Interviewer: The target is the gamma-butyrobetaine hydroxylase-like domain-containing protein from Ferrovibrio sp.: MLLAMAAAAVQPDFSGADAPDEIILGDDGRRLELRFPDDAGLAVDADTLRAACRCAWCTKAKVEGAFPGGFSGLRITQIRPIGTYAVNLHFSDGHDRGVFPWSYLRQIAAPGG

The starting minibinder is: DAEAIIEYMEKGEPFDVLDILINLIKNGREDIVREVLSYKPEEFLKAVDEILKYPEIFSDEEIYYARRLRKMLEEILN

The predicted pose of the binder on its target:
């Protein structure tokens, strides 16, 4: 019977890689808004995105204990696509190395996250 | 399609695109991942090993995919 199929707690998801239909900078660059074909829409503020950066420079800062505990008042100043896979985000503090794949943006924007 | 990733990587370093590669694995596109890794496999190996060096900083998921990438790199370098 089909009841055994209901135990799919974690499955590979081949549908999560696609680029959003829209990328909008809201609130004078303080918020990134995304619309995916299969979602109602997601929003995340620039401070949260900056804190979630995983580039080589931010990773080194985290290893060395020098990464800031938080960010405040940042704006996204530029969005640069990397193929159909990710965006590079530039922030008003001058940080320009951040790479955010679409699934990571969804993860960051998720409720509670 | 790998070309955009390679071009971006050349402006920075291989570590900066590892999250893209992990996302591609999750979405069943290991073919693109192998193409990108084959461009500079020794440099990508160094970048992957930085993740594995600090398991207390990276999540279990990140470590899992770093090991997946490392296995692909071993296959390419053989």
């Amino acid at each position: 019977m089909l009841l055994a199929m209901a135990a799919a707690a974690v499955q590979p998801d081949f549908s999560g890689a696609d680029a959003p239909d829209e990328i909008i900078l809201g609130d004078d660059g303080r918020r990134l808004e995304l619309r995916f074909p299969d979602d109602a829409g997601l929003a995340v503020d620039a401070d949260t995105l900056r804190a979630a950066c995983r580039c080589a420079w931010c990773t080194k800062a985290k290893v060395e204990g020098a990464f800031p505990g938080g960010f405040s008042g940042l704006r996204i100043t530029q969005i640069r696509p990397i193929g159909t896979y990710a965006v590079n985000l530039h922030f008003s503090d001058g940080h320009d190395r951040g790479v955010f794949p679409w699934s990571y943006l969804r993860q960051i924007a998720a409720p509670g996250g | 399609d790998a070309e955009a990733i390679i071009e971006y990587m050349e402006k920075g370093e291989p570590f900066d695109v590892l999250d893209i590669l992990i996302n591609l694995i999750k979405n069943g596109r290991e073919d693109i991942v192998r193409e990108v890794l084959s461009y500079k496999p020794e440099e990508f190996l160094k970048a992957v090993d930085e993740i594995l060096k600090y398991p207390e900083i990276f999540s279990d998921e990140e470590i899992y995919y770093a090991r997946r990438l490392r296995k692909m790199l071993e296959e390419i370098l053989n």

Designer: Every structure and outcome here is a computed prediction, not a laboratory measurement.

Interviewer: If we introduce D1Y and N27R, should we expect the binder to improve?

Designer: No, expect a steep decline. Originally, binder Asp1 hydrogen-bonds through its backbone to target Tyr85, and binder Asn27 to the backbone of target Gly16. The variant cannot be placed reliably, so contacts cannot explain the loss.

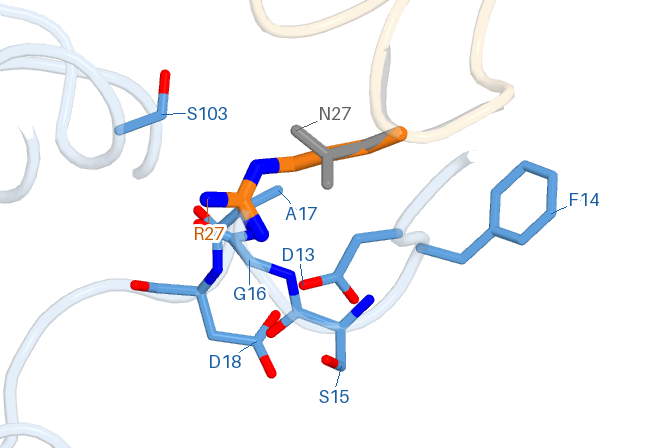
N27R overlaid on the earlier pose, with the old side chain gray, the new one orange, and target residues, including Gly16 and Asp18, blue. Dashes in these pictures mark polar contacts in a single prediction; the text counts only contacts that most of the models share.

Interviewer: What is the expected effect of N23G and K26Q?

Designer: Essentially none, so the starting design stays. Binder Asn23 rests on target Pro101 and hydrogen-bonds to target Ser103, which the new Gly23 and Gln26 only graze. The asparagine's contacts seem dispensable.

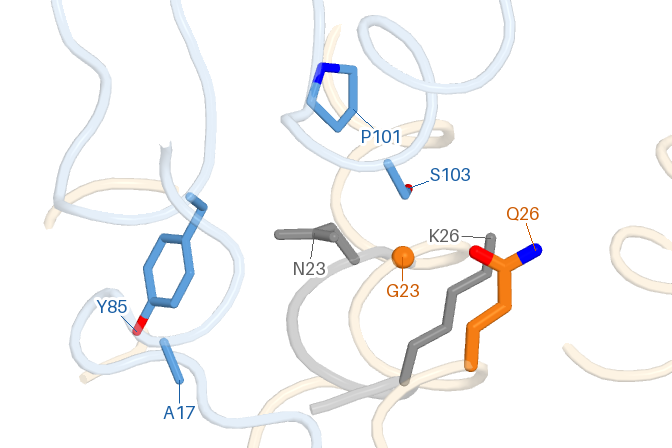
N23G and K26Q with target Pro101 and Ser103.

Interviewer: Do Y8F, K11E and E61A strengthen the binder's hold?

Designer: Yes, predicted binding strengthens, and this becomes the working design. Binder Glu11 turns a like-charge encounter with target Arg80 into a salt bridge. Binder Phe8 gives up tyrosine's hydrogen bond to target Asn88 but keeps its packing and adds target Arg80 and Arg97. Binder Ala61 makes no lasting contact, and Glu13 loses its bridge to target Arg97. The charge reversal plausibly helps, though it is not isolated.

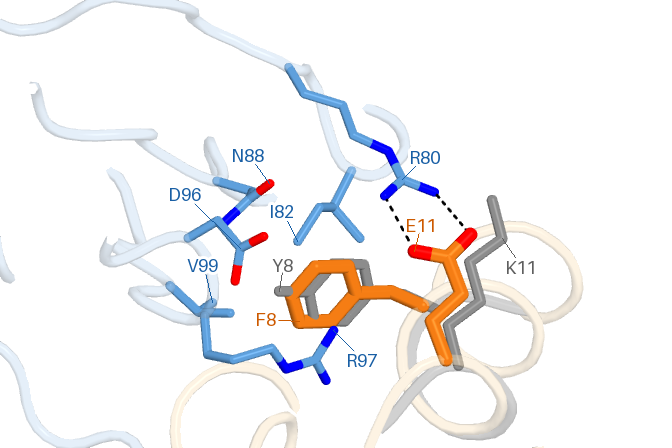
Y8F and K11E with target Arg80, Ile82, Asn88 and Arg97.

Interviewer: With F8L, E11K, D16P and N27G, is binding tighter than in the working design?

Designer: No, it is predicted to be far weaker, and the pose shifts. Binder Leu8 retains only target Ile82 and Val99, while binder Lys11 forfeits the bridge to target Arg80. Binder Pro16 loses aspartate's bonds to target Ala56 and Arg97. These losses probably add up.

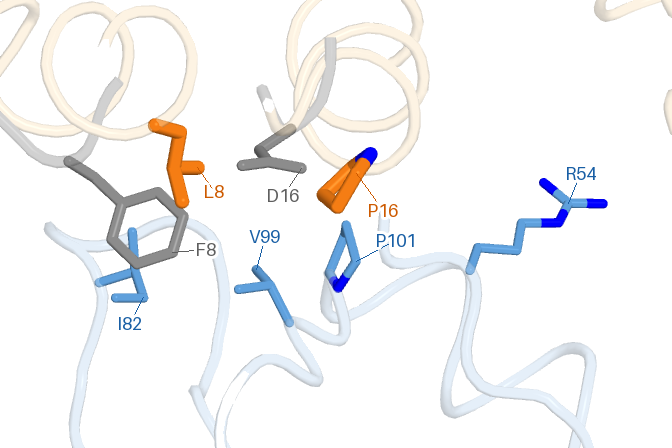
F8L and D16P with target Ile82 and Val99, the old binder overlaid on the new pose.

Interviewer: Should we expect improvement from E10K, N23S and N27K?

Designer: No, expect a large decline. The binder sits differently, and its residue 23 leaves target Pro101 and Ser103. None of the new residues holds a steady contact, leaving the cause unclear.

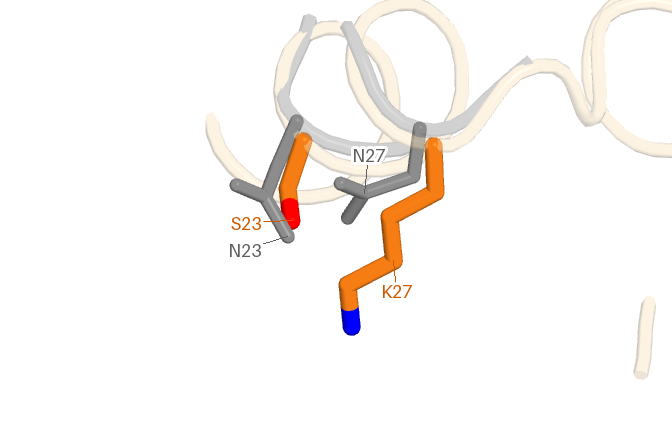
N23S and N27K, the old binder overlaid on the new pose, with no target residue near enough to draw.

Interviewer: How should D1G, N23S, L24V and K26G affect binding?

Designer: They are expected to enhance it, and all four carry forward. Binder Ser23 preserves the contacts with target Pro101 and Ser103, and binder Val24 still meets target Tyr85. Binder Ile22 and Asn27 now rest against target Phe14 and Ala17, respectively. Smaller side chains may let the second helix settle closer, outweighing the hydrogen bond lost at binder position 1.

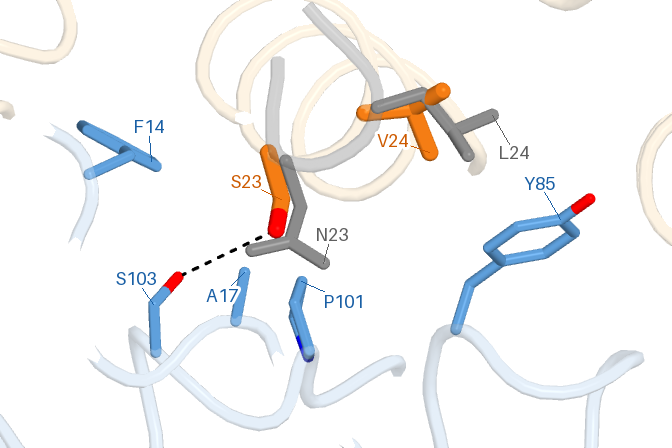
N23S and L24V with target Tyr85, Pro101 and Ser103, the old binder overlaid on the new pose.

Interviewer: Do G1S, V24A and E62D strengthen the hold?

Designer: No, modelled binding stays about level, and they are not kept. Binder Ala24 still reaches target Tyr85, and binder Asp62 still pairs with target Arg54. Both positions apparently tolerate shorter side chains of similar chemistry.

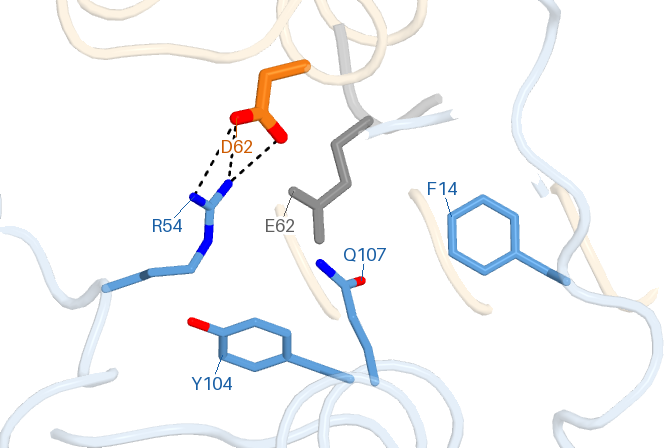
E62D with target Phe14 and Arg54.

Interviewer: Does the G12A, S23F and L45F variant bind more tightly?

Designer: No, predicted binding is weaker. Binder Phe23 adds packing against target Ala17, Tyr85 and Trp102 but cannot make serine's hydrogen bond. Binder Phe8, Glu13 and Glu62 each lose a contact, so the bulk may disturb the fit elsewhere. Binder Phe45 stays off the target.

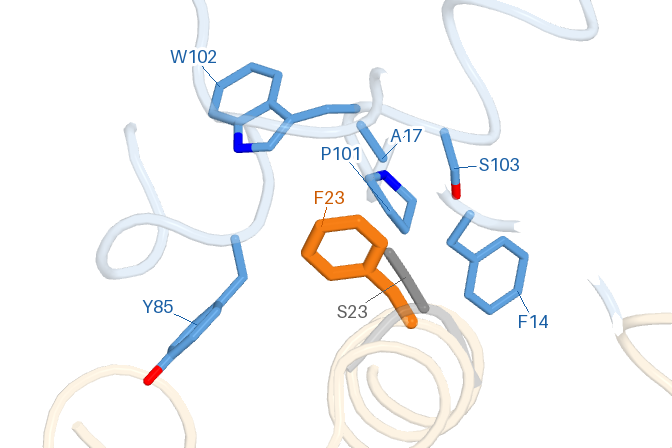
S23F with target Ala17, Tyr85, Trp102 and Ser103.

Interviewer: If we pair G12A with R29E, should the binder improve?

Designer: Yes, improvement is expected, and both join the working design. Direct contacts explain little: binder Ala12 has no stable partner, and Glu29 only brushes target Tyr85. The benefit may be indirect, as binder Asp16, Ile57 and Glu62 gain contacts with target Cys55, Thr59 and Gln107, respectively.

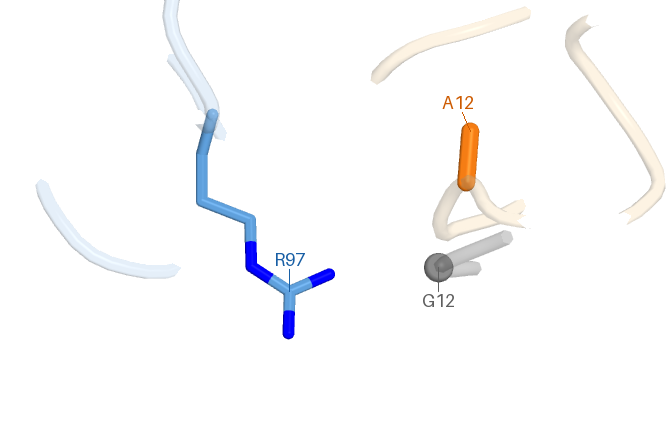
G12A with target Arg97.

Interviewer: What is the expected effect of N27K and I63M?

Designer: Stronger predicted binding, so both are kept. Binder Lys27 maintains the packing against target Ala17 and adds a salt bridge to target Asp18, a plausible source of the gain. Binder Glu29 also hydrogen-bonds to target Tyr85, while binder Met63 has no steady target partner. N27K appears in an earlier losing variant too, so context seems to matter.

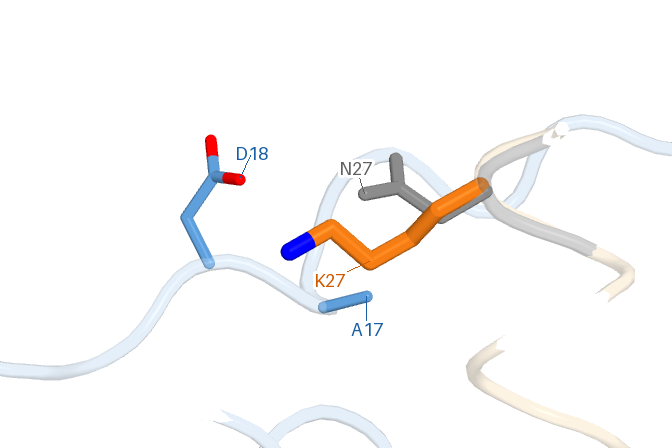
N27K with target Ala17 and Asp18.

Interviewer: Do K27F, Y64S and Y65I tighten the grip?

Designer: No, computed binding weakens. Binder Phe27 lies against target Asp18 but cannot pair with its charge. Binder Tyr64 and Tyr65 together cover target Val10, Gln11, Pro12 and Phe14, whereas their replacements retain only the last. Both the lost charge and the lost rings may matter.

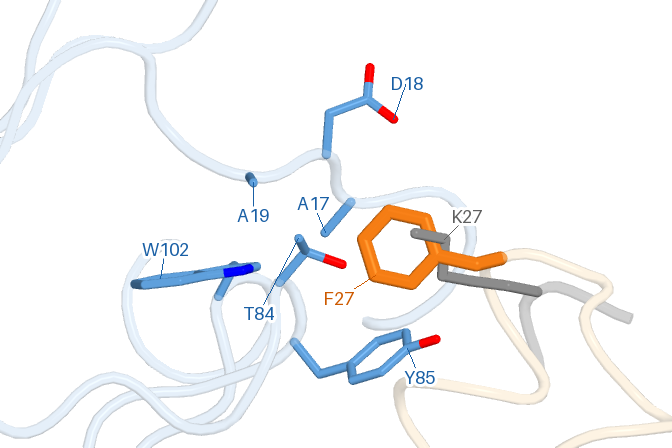
K27F with target Ala17, Asp18 and Tyr85.

Interviewer: Does the G1N, E13D, D16S and A61K variant bind more tightly than the working design?

Designer: No, it is modelled as weaker. Binder Asp13, shorter than glutamate, loses the bridge to target Arg97, and binder Ser16 loses the hydrogen bond to target Ala56's backbone. New hydrogen bonds from binder Asn1 and Lys61 apparently do not compensate.

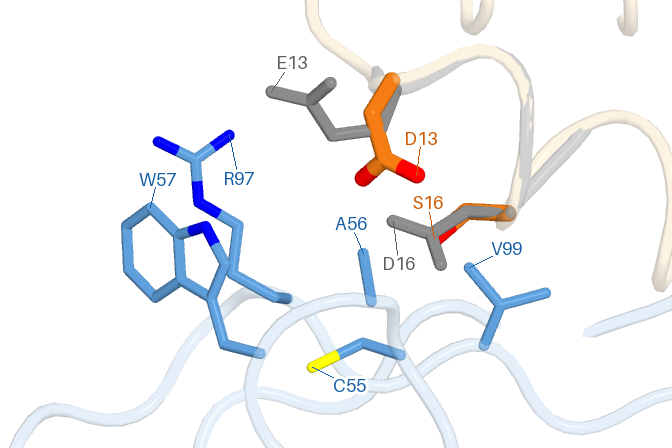
D16S and E13D with target Cys55, Ala56 and Arg97.

Interviewer: Should S23V, A61E and Y65D bring improvement?

Designer: No, expect a sharp decline. Binder Ala61 and Tyr65 sit against target Pro12 and Phe14, and both acidic replacements let go, probably because charge suits that nonpolar patch poorly. Binder residue 23 also trades target Phe14 for Pro101.

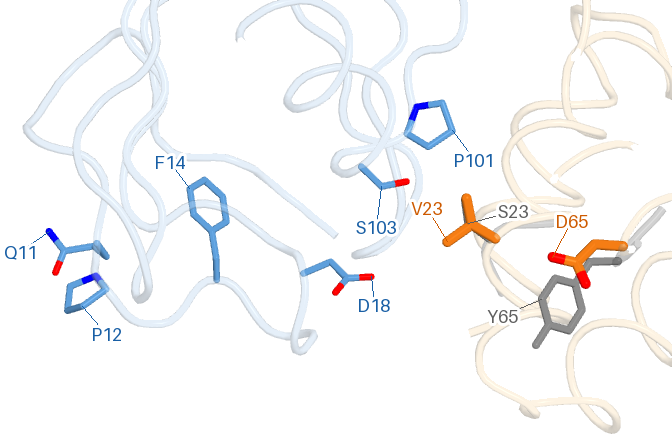
S23V and Y65D with target Pro12, Phe14 and Pro101.

Interviewer: What should D19I, I20W, V24D and G26N do to binding?

Designer: They are expected to diminish it greatly, and no dependable pose emerges. In the working design, binder Asp19 pairs with target Arg54, binder Ile20 nestles among target Ile82, Tyr85 and Val99, and binder Val24 meets that same tyrosine. Removing the bridge, crowding the patch or burying a charge could each be responsible.

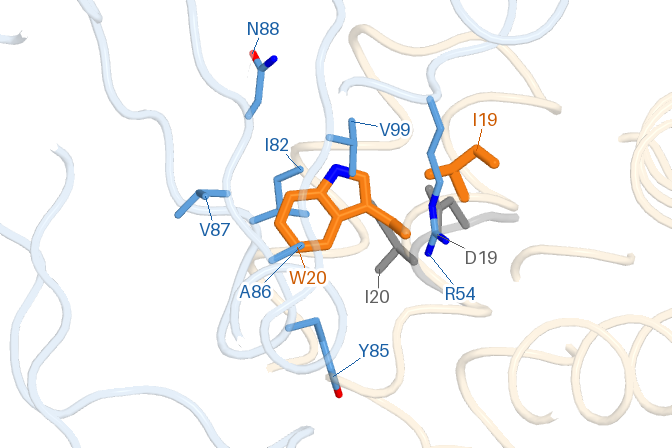
I20W and D19I overlaid on the earlier pose, with target Arg54, Ile82, Tyr85 and Val99.

Interviewer: Do G1W and I5L strengthen the hold?

Designer: No, predicted binding becomes much weaker. Binder Trp1 skims target Tyr85 and binder Leu5 leans on it, much like their predecessors. Binder Phe8 loses target Asn88, but the contacts hardly explain so large a drop.

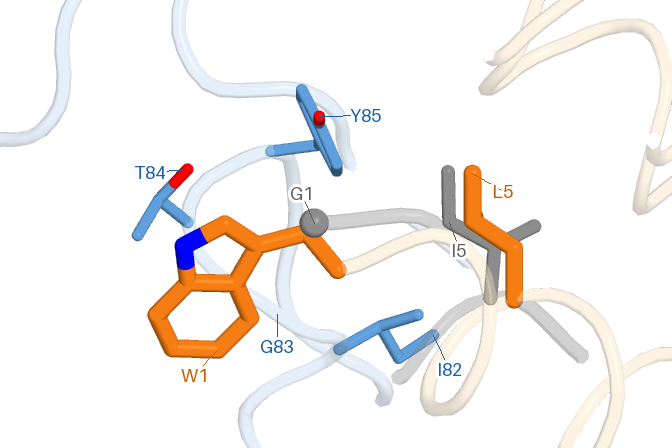
I5L and G1W with target Ile82 and Tyr85.

Interviewer: Is binding tighter with Y54R and E62H?

Designer: No, it is computed to be far weaker. Binder His62 hydrogen-bonds to target Arg54 but lacks glutamate's salt bridge and its contacts with target Phe14 and Gln107. The binder's own new Arg54 keeps target Val63 but loses Thr59. Losing the charge pair may contribute, though neither replacement is isolated.

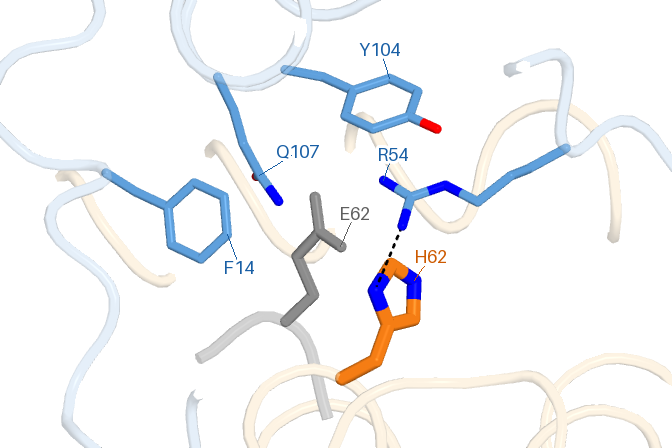
E62H with target Phe14, Arg54 and Gln107.

Interviewer: If we introduce F15T and D16M, should we expect improvement?

Designer: No, expect a large decline. Binder Phe15 spans target Cys55, Ala56 and Thr59, whereas threonine just grazes that alanine. Binder Met16 reaches target Arg97 and Val99 but loses aspartate's hydrogen bond. This patch seems to favor a broad ring beside a polar anchor.

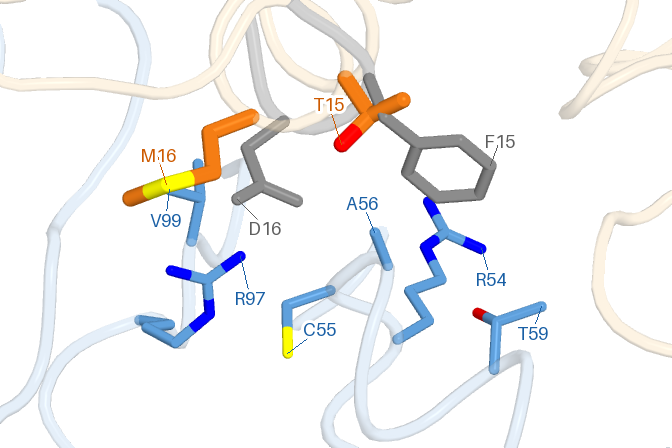
D16M and F15T with target Cys55, Ala56, Thr59 and Arg97.

Interviewer: Which design is best overall?

Designer: The working design carrying D1G, Y8F, K11E, G12A, N23S, L24V, K26G, N27K, R29E, E61A and I63M. It is predicted to bind far better than the start, with a confidently modelled interface: GAEAIIEFMEEAEPFDVLDILISVIGKGEEDIVREVLSYKPEEFLKAVDEILKYPEIFSDAEMYYARRLRKMLEEILN

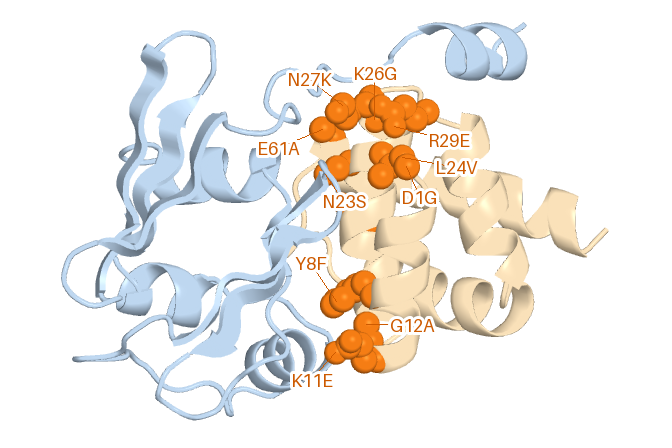
The final complex, target pale blue and binder pale orange, with side chains that differ from the start as orange spheres.

Interviewer: What does this target want from a binder?

Designer: Replacements come in groups, so individual preferences are inferred. The predictions favor nonpolar packing: binder Ile5, Phe8, Ile20 and a small residue at 24 across target Ile82, Tyr85 and Val99. They also favor binder Phe15 and Tyr54 around target Thr59, and binder Ala61, Tyr64 and Tyr65 along the target loop around Pro12.

Alongside that packing, they favor matched charges: binder Glu11 with target Arg80, binder Glu13 with target Arg97, binder Asp19 and an acid at 62 with target Arg54, and binder Lys27 with target Asp18. Binder Asp16 supplies a hydrogen bond to the target's backbone.

They disfavor breaking those pairs, shrinking the aromatic contacts, putting acids against the nonpolar patches, and placing bulky rings at binder positions 1, 20 or 23.